Nanobody swaps against a Bacillota acyl carrier protein

A site built mostly from beta strands, with charged and hydrophobic side chains close together, poses an awkward chemical problem. Covering its greasy parts also strips water from nearby polar groups, and a binder has to make up that cost. The target here, an acyl carrier protein from Bacillota, presents such a surface. All structures and binding outcomes below are predictions from modeled interfaces, and none is measured.

Target sequence: MFLKLTEQEMTHLRAFLDASEDCEALSEREYVADLYDLDAPLSLDLVFCEEGVRIDGACLLGYDDEMQGYYIDRPVTVAEVVRRALAEAGALPGGA

Starting nanobody: EVQLVESGGGLVQAGGSLRLSCVASGIISSTRSMAWYRQPPGNERDWVATILRGRIGYADSVKGRFTVSRDNAKNTLYLQMNSLEPEDTATYYCWDSYNDIWGQGTLVTVSS

Co-folded model of the target and the binder:
Amino acid sequence: MFLKLTEQEMTHLRAFLDASEDCEALSEREYVADLYDLDAPLSLDLVFCEEGVRIDGACLLGYDDEMQGYYIDRPVTVAEVVRRALAEAGALPGGA
Amino acid sequence: EVQLVESGGGLVQAGGSLRLSCVASGIISSTRSMAWYRQPPGNERDWVATILRGRIGYADSVKGRFTVSRDNAKNTLYLQMNSLEPEDTATYYCWDSYNDIWGQGTLVTVSS
């Protein structure tokens, strides 16, 4: 799925991802991101493109106390859910 | 450019097992999210299982009975289905979230 972003939004997002200890650049354009500080934690694979980001994978995370680890609770199939999560995390300007 | 082809479906008795395969044409990276969905007759598609990097998740209805796995060298996603029940009867689809594409589906029928 694809999330259309302005250049300003992409610049802000990249800065957020570069600063986060829970995110990792795999290449100049490819990032993996675990967003834990949300009402619903999210794991993302994304690729920066000219007009936004391509979401290669998005899943809501659950936490298993017995295993002391995160697991995939369910997939995210709607790009707007990803946009709202990014905004909630402070990864997009304005937070709207 | 990328195509998904499911196989391995068929008729099986309750309690039986099947292994589904989904072969992708093109390059699949280890960072790609791939999933299995199923569509029971007359119903919407339901999520079954997902691999995202090293994370795996299952729908509650299949936990402990189904196992998803991936062979990146063969560009293949697998679904091992054990202890099959009549409620597992559905067309099973492979999904590639990167390209937002679905395979043609493979029919699984579980008889009592």

Numbering is sequential along each chain and follows no antibody scheme. Each step is made on the running best and compared with it.

The first step is G57A in the binder's CDR2. The starting nanobody has no reliable placement on the target, so the glycine has no assignable contacts. The swap is computed to be unfavorable. The alanine variant cannot be placed reliably either, which leaves the result unexplained, and G57 stays.

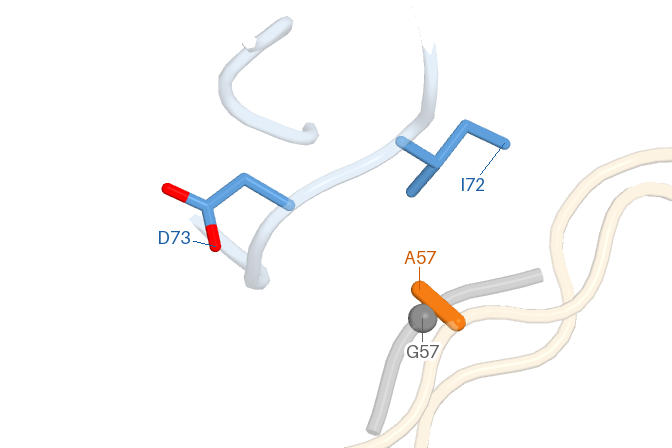
G57A beside target I72 and D73, with the old residue in gray, the new side chain in orange and target residues in blue. Dashes in these pictures mark polar contacts in a single prediction; the text counts only contacts that most of the models share.

Next comes Y98E in CDR3, where the tyrosine's partners are likewise unknown. This variant is predicted to bind better and becomes the running best. It has a credible pose, with E98 lying against target D56. Neighboring carboxylates should repel, so that contact does not readily explain the gain.

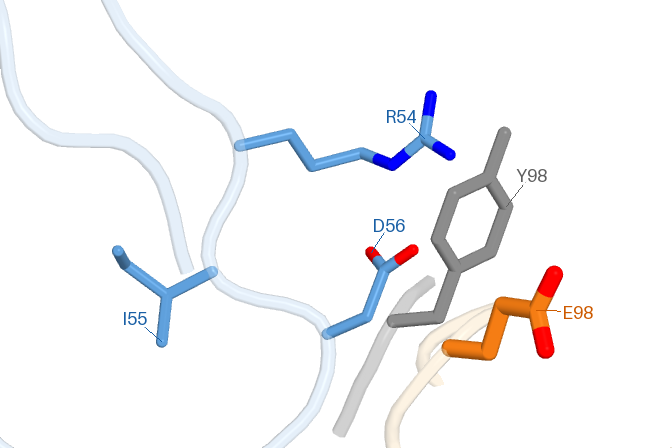
Y98E with target R54, I55 and D56.

R55L replaces a CDR2 arginine that forms a salt bridge with target D34, hydrogen bonds to Y36 and rests on L61 and I72. The predicted effect is strongly positive, and the swap is kept. Leucine sits against target Y70 and I72, while binder R53 loses its packing on target D45. This patch probably suits a hydrocarbon side chain well enough to outweigh the lost polar bonds.

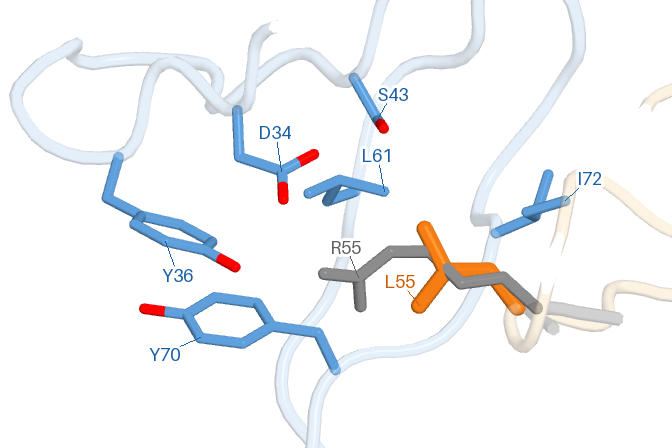
R55L among target D34, Y36, L61, Y70 and I72.

I56T in CDR2 then comes with S97L and E98R in CDR3. Beforehand, binder I56 shares a backbone hydrogen bond with target I72, binder S97 hydrogen bonds to the backbone of target D56, and binder E98 lies against that same aspartate. The combination is predicted to bind far better, and all three swaps are carried forward.

T56 retains the backbone bond, and L97 nestles against target I55, D56, G57 and V78. R98 forms a salt bridge with target D56 and a backbone bond with M1, though it also lies against the target's positive R54. Binder S33 gains a backbone bond with target D56, binder L52 trades target S43 and C59 for G57, and binder W47 leaves target I72. Hydrophobic burial and better charge pairing are plausible contributors, but this step cannot divide the credit.

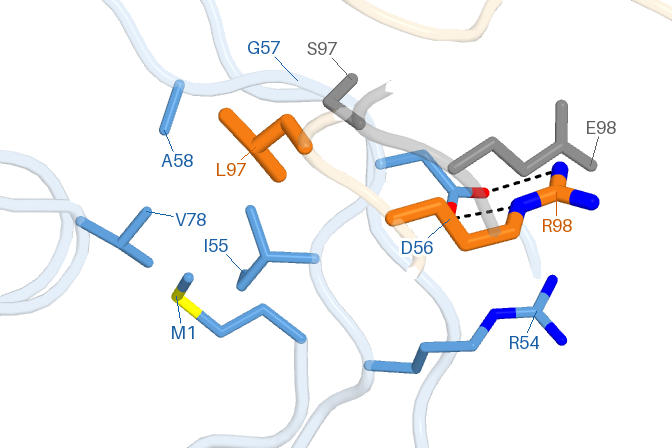
S97L and E98R with target M1, R54, I55, D56, G57 and V78.

S33T adds a methyl group to the CDR1 serine whose backbone pairs with target D56. It is computed to be strongly unfavorable. Threonine keeps that bond, adds a hydrogen bond to the backbone of target A58 and touches C59. Binder T50 and L52 also pick up target P75 and C59, respectively. These added contacts do not explain the loss, though a branched side chain may fit poorly so close to the target's strand.

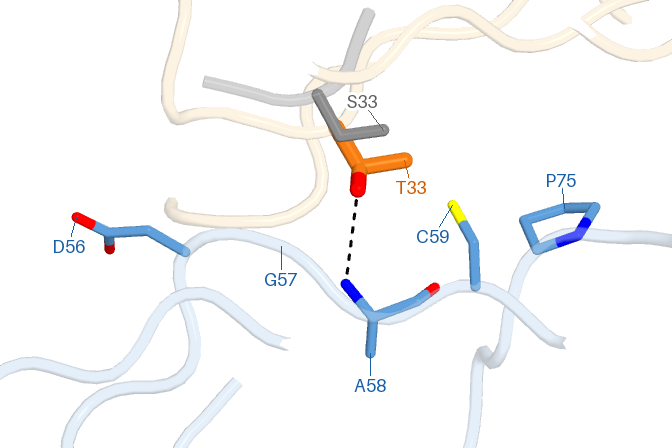
S33T with target D56, G57, A58, C59 and P75.

The next step combines L52A, L97P and D100S. In CDR2, L52 rests on target D45 and G57. In CDR3, L97 covers target I55, D56, G57 and V78, and D100 touches target M1. The predicted effect is strongly negative. A52 only grazes target S43 and I72, P97 retains just target D56, and S100 has no lasting partner. Binder S33 switches its hydrogen bonding to target D45, and binder R98 loses its backbone bond with target M1. Losing the leucines' packing is a likely cause, although no swap is isolated here.

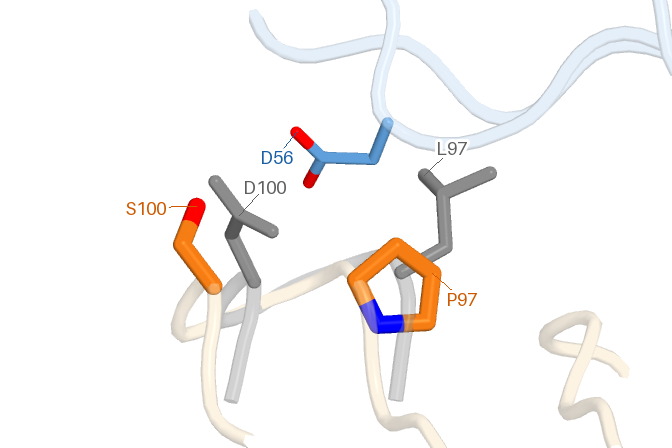
L97P and D100S with target D56, the old binder laid onto the new pose.

L97I puts an isomer in place of the leucine that spans target I55, D56, G57 and V78. The variant is predicted to bind far worse. Isoleucine reaches only target D56, the backbone-to-backbone bonds of binder S33 and R98 disappear, and binder L55 leaves target Y70. New contacts, including a salt bridge from binder R32 to target E30, do not compensate. Shape seems to matter here, since isoleucine is similarly greasy but branches closer to the backbone.

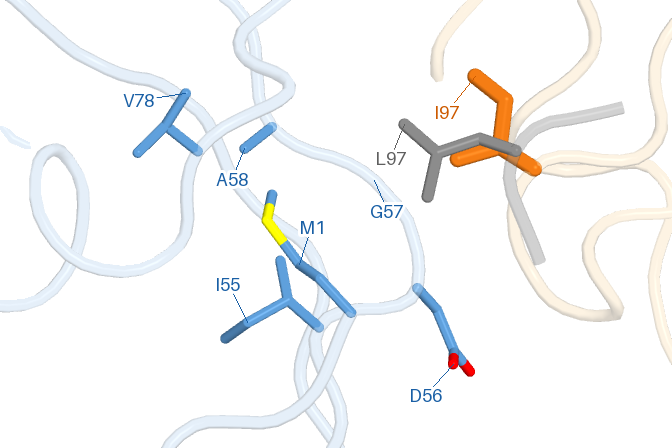
L97I with target I55, D56, G57 and V78.

L97Q offers the same target patch, I55 through G57 plus V78, an amide in place of leucine. This is computed to be highly unfavorable. Glutamine touches target D56 and G57 and hydrogen bonds to the backbones of A58 and V76, but it misses I55 and V78. Binder R98 also loses its bond with target M1. The new hydrogen bonds probably cannot repay both the dehydration of the amide and the lost hydrophobic contact.

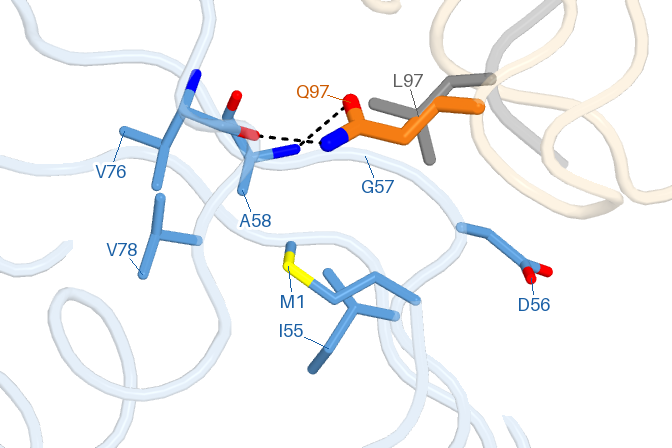
L97Q among target I55, D56, G57, A58, V76 and V78.

Back in CDR1, S33D changes the serine that pairs with the backbone of target D56. The predicted effect is large and negative. No trustworthy pose emerges, so any reason is tentative, but a carboxylate may be unwelcome near the target's acidic D45 and D56. Taken with the threonine result, it suggests little tolerance for anything larger than serine.

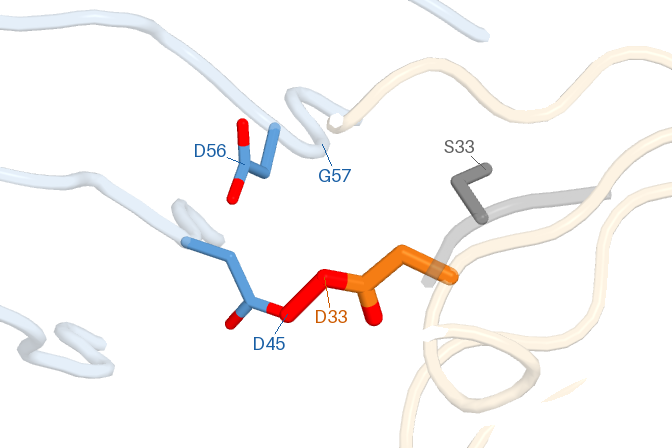
S33D with target D45, D56 and G57.

L52A now comes alone, shortening the leucine that lies on target D45 and G57. It is predicted to bind far worse, and the complex can no longer be modeled with confidence. This swap is therefore damaging without any CDR3 change, perhaps because leucine's bulk helps seat CDR2.

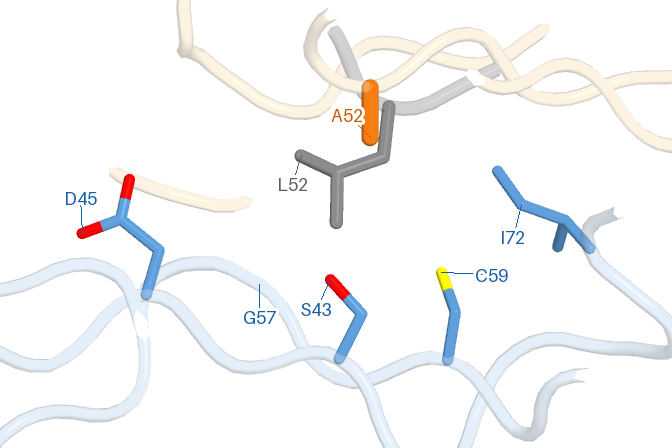
L52A with target S43, D45, G57, C59 and I72.

T56P alters the CDR2 residue whose backbone hydrogen bonds to target I72. The swap is computed to be strongly unfavorable and leaves the binder's placement uncertain. Proline lacks an amide hydrogen and restricts the chain's shape, so it likely disrupts a backbone pairing that both isoleucine and threonine support.

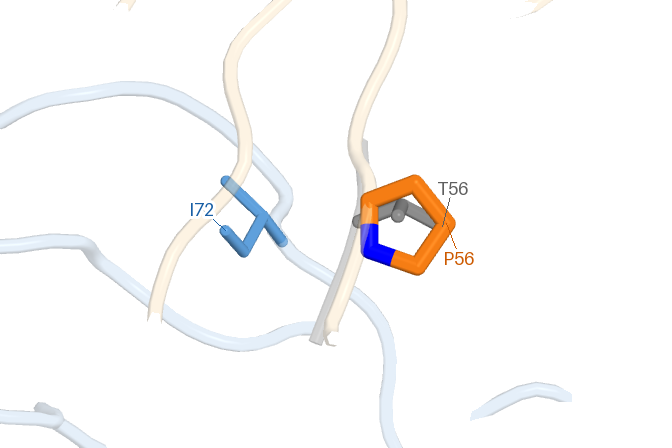
T56P beside target I72.

R98N replaces the arginine that forms a salt bridge with target D56, lies along R54 and bonds to the backbone of M1. The predicted effect is strongly negative. Asparagine keeps the backbone bond and still touches target R54 and D56, but the salt bridge is gone, and binder L97 slips off target I55 and D56. Arginine's charge and reach may help hold this stretch of CDR3 in place.

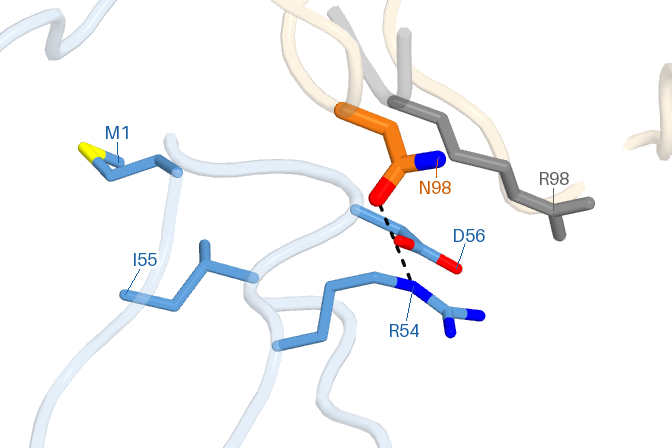
R98N with target M1, R54, I55 and D56.

T50L enlarges a CDR2 threonine that touches target I72. The variant is predicted to bind worse. Leucine keeps that contact and also reaches target P75, so the contacts give no clear reason for the decline. T50 stays.

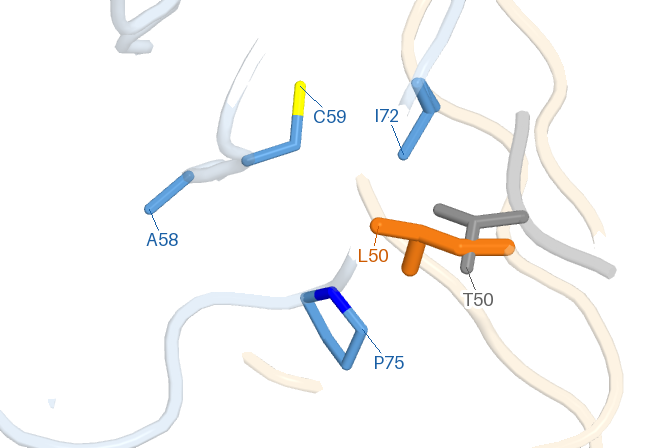
T50L with target A58, C59, I72 and P75.

L52M puts a longer, unbranched side chain where leucine meets target D45 and G57. It is computed to be very unfavorable. Methionine spreads across target S43, L44, G57, A58 and C59, while binder L55 loses target Y70 and binder L97 loses target I55. Accommodating it apparently shifts the binder at the expense of hydrophobic contacts elsewhere.

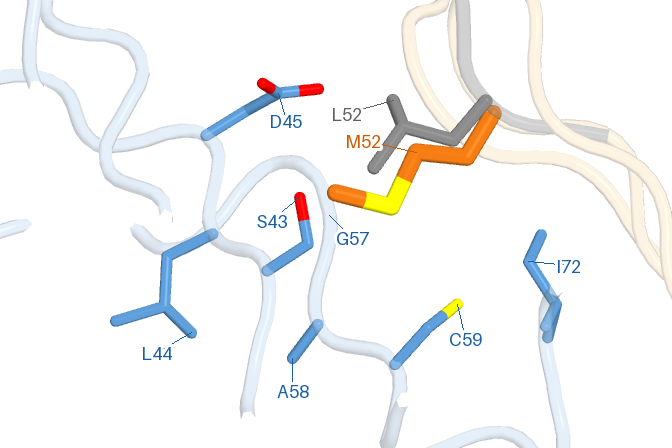
L52M among target S43, L44, D45, G57, A58 and C59.

T31A, L52P and D100S arrive together. T31 in CDR1 only brushes target L26, E30, V32, D45 and D56, while binder L52 rests on target D45 and G57 and binder D100 on target M1. The predicted effect is strongly negative, with no dependable pose to inspect. The other results at position 52 make the proline a reasonable suspect, but its share cannot be separated out.

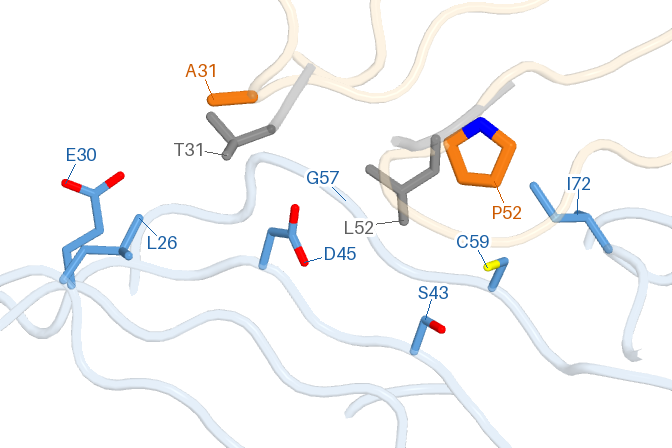
T31A and L52P with target L26, E30, D45 and G57, the variant laid onto the earlier design's pose.

Another combined step brings S33T, T56L and L97G. The serine and threonine make backbone bonds with target D56 and I72, respectively, and the leucine covers target I55 through G57 and V78. This design is predicted to bind far worse. L56 preserves the bond with target I72, but T33 touches target G57 without pairing with D56, and G97 hardly reaches that aspartate. S33T is already costly alone, and removing the side chain at 97 probably adds to the harm. The effect of T56L remains unknown.

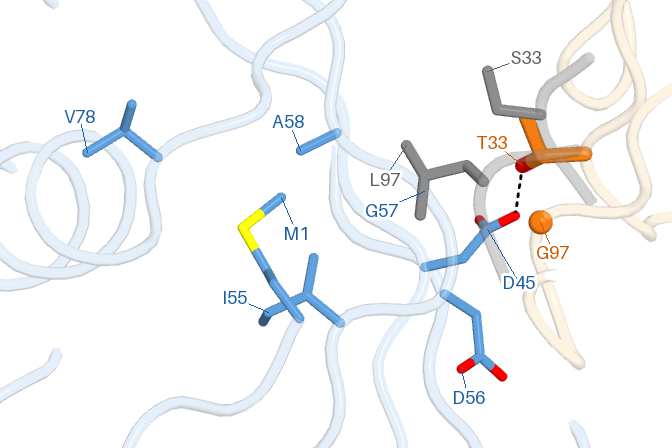
L97G and S33T with target D45, I55, D56, G57 and V78.

L52R introduces a positive charge where leucine contacts target D45 and G57. The swap is computed to be strongly unfavorable, and the model gives no convincing placement. Although arginine could in principle pair with the aspartate, this position seems to depend on leucine's size and shape, as alanine and methionine also suggest.

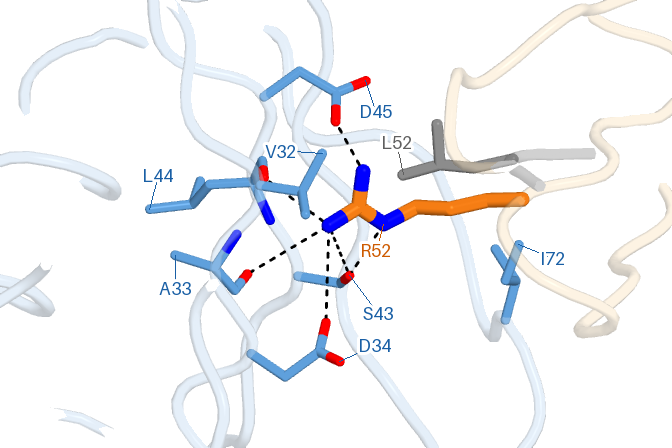
L52R with target D34, S43, D45 and I72.

N99D changes a CDR3 asparagine that has only glancing contact with target M1. The predicted effect is positive, and this becomes the running best. Aspartate touches M1 just as lightly, so direct contacts do not account for the gain. A longer-range electrostatic effect or a change in the loop's preferred shape is possible.

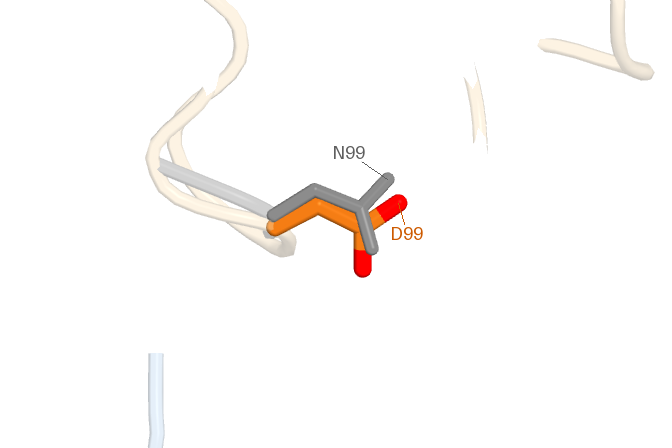
N99D, with no target residue close enough to be drawn.

L55E puts a carboxylate in place of the leucine that, in this running best, lies against target L61, Y70 and I72. It is predicted to bind far worse. Glutamate retains only I72. Binder T50 and T56 lose their contacts with that residue, and binder L52 leaves target D45. New hydrogen bonds from binder T31 to target E30 and from binder R53 to target S43 do not make up the difference. With leucine ahead of both arginine and glutamate, the patch appears to prefer a nonpolar partner to either charge.

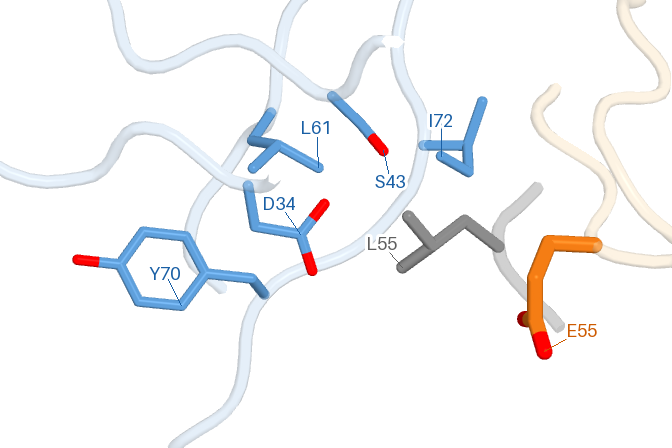
L55E with target D34, S43, L61, Y70 and I72.

The best design overall carries R55L, I56T, S97L, Y98R (by way of glutamate) and N99D. It is predicted to bind far better than the starting nanobody, and its interface is modeled with confidence.

Final sequence: EVQLVESGGGLVQAGGSLRLSCVASGIISSTRSMAWYRQPPGNERDWVATILRGLTGYADSVKGRFTVSRDNAKNTLYLQMNSLEPEDTATYYCWDLRDDIWGQGTLVTVSS

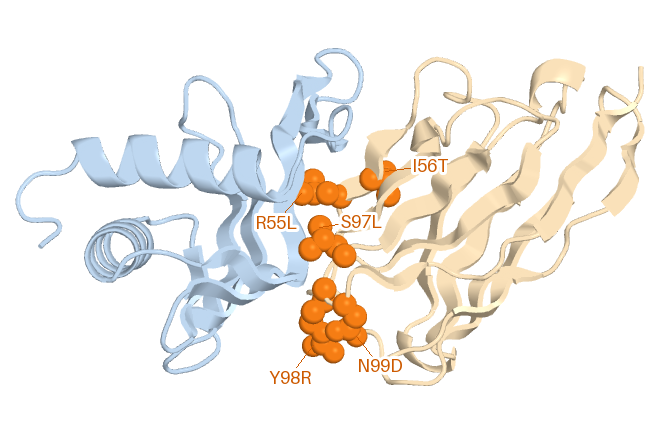
The whole final complex, with the target in pale blue, the binder in pale orange and the side chains that differ from the start as orange spheres.

For this target, the predictions favor well-fitted leucines at three binder positions: L52 against target D45 and G57, L55 on target L61, Y70 and I72, and L97 across target I55, D56, G57 and V78. Around them run backbone hydrogen bonds, from binder S33 to target D56, binder T56 to target I72 and binder R98 to target M1. The preferred choices are a small serine at 33, a residue at 56 that leaves the backbone free to pair, and arginine at 98, although its salt bridge with target D56 is not evident in the final model. Threonine at 50 and aspartate at 99 are also favored, for less clear reasons. Binder R53 forms salt bridges with target D34 and D45, and framework W47 lies on target D73, R74 and P75, but neither position is tested by a swap.

The predictions argue against charge at binder position 55, proline at 56, threonine or aspartate at 33, and replacing leucine at 52 or 97, even with something as similar as methionine at the former or isoleucine at the latter. Extra contacts are a poor guide here, since several variants gain them and are still predicted to bind worse, often while losing leucine packing or a backbone bond elsewhere.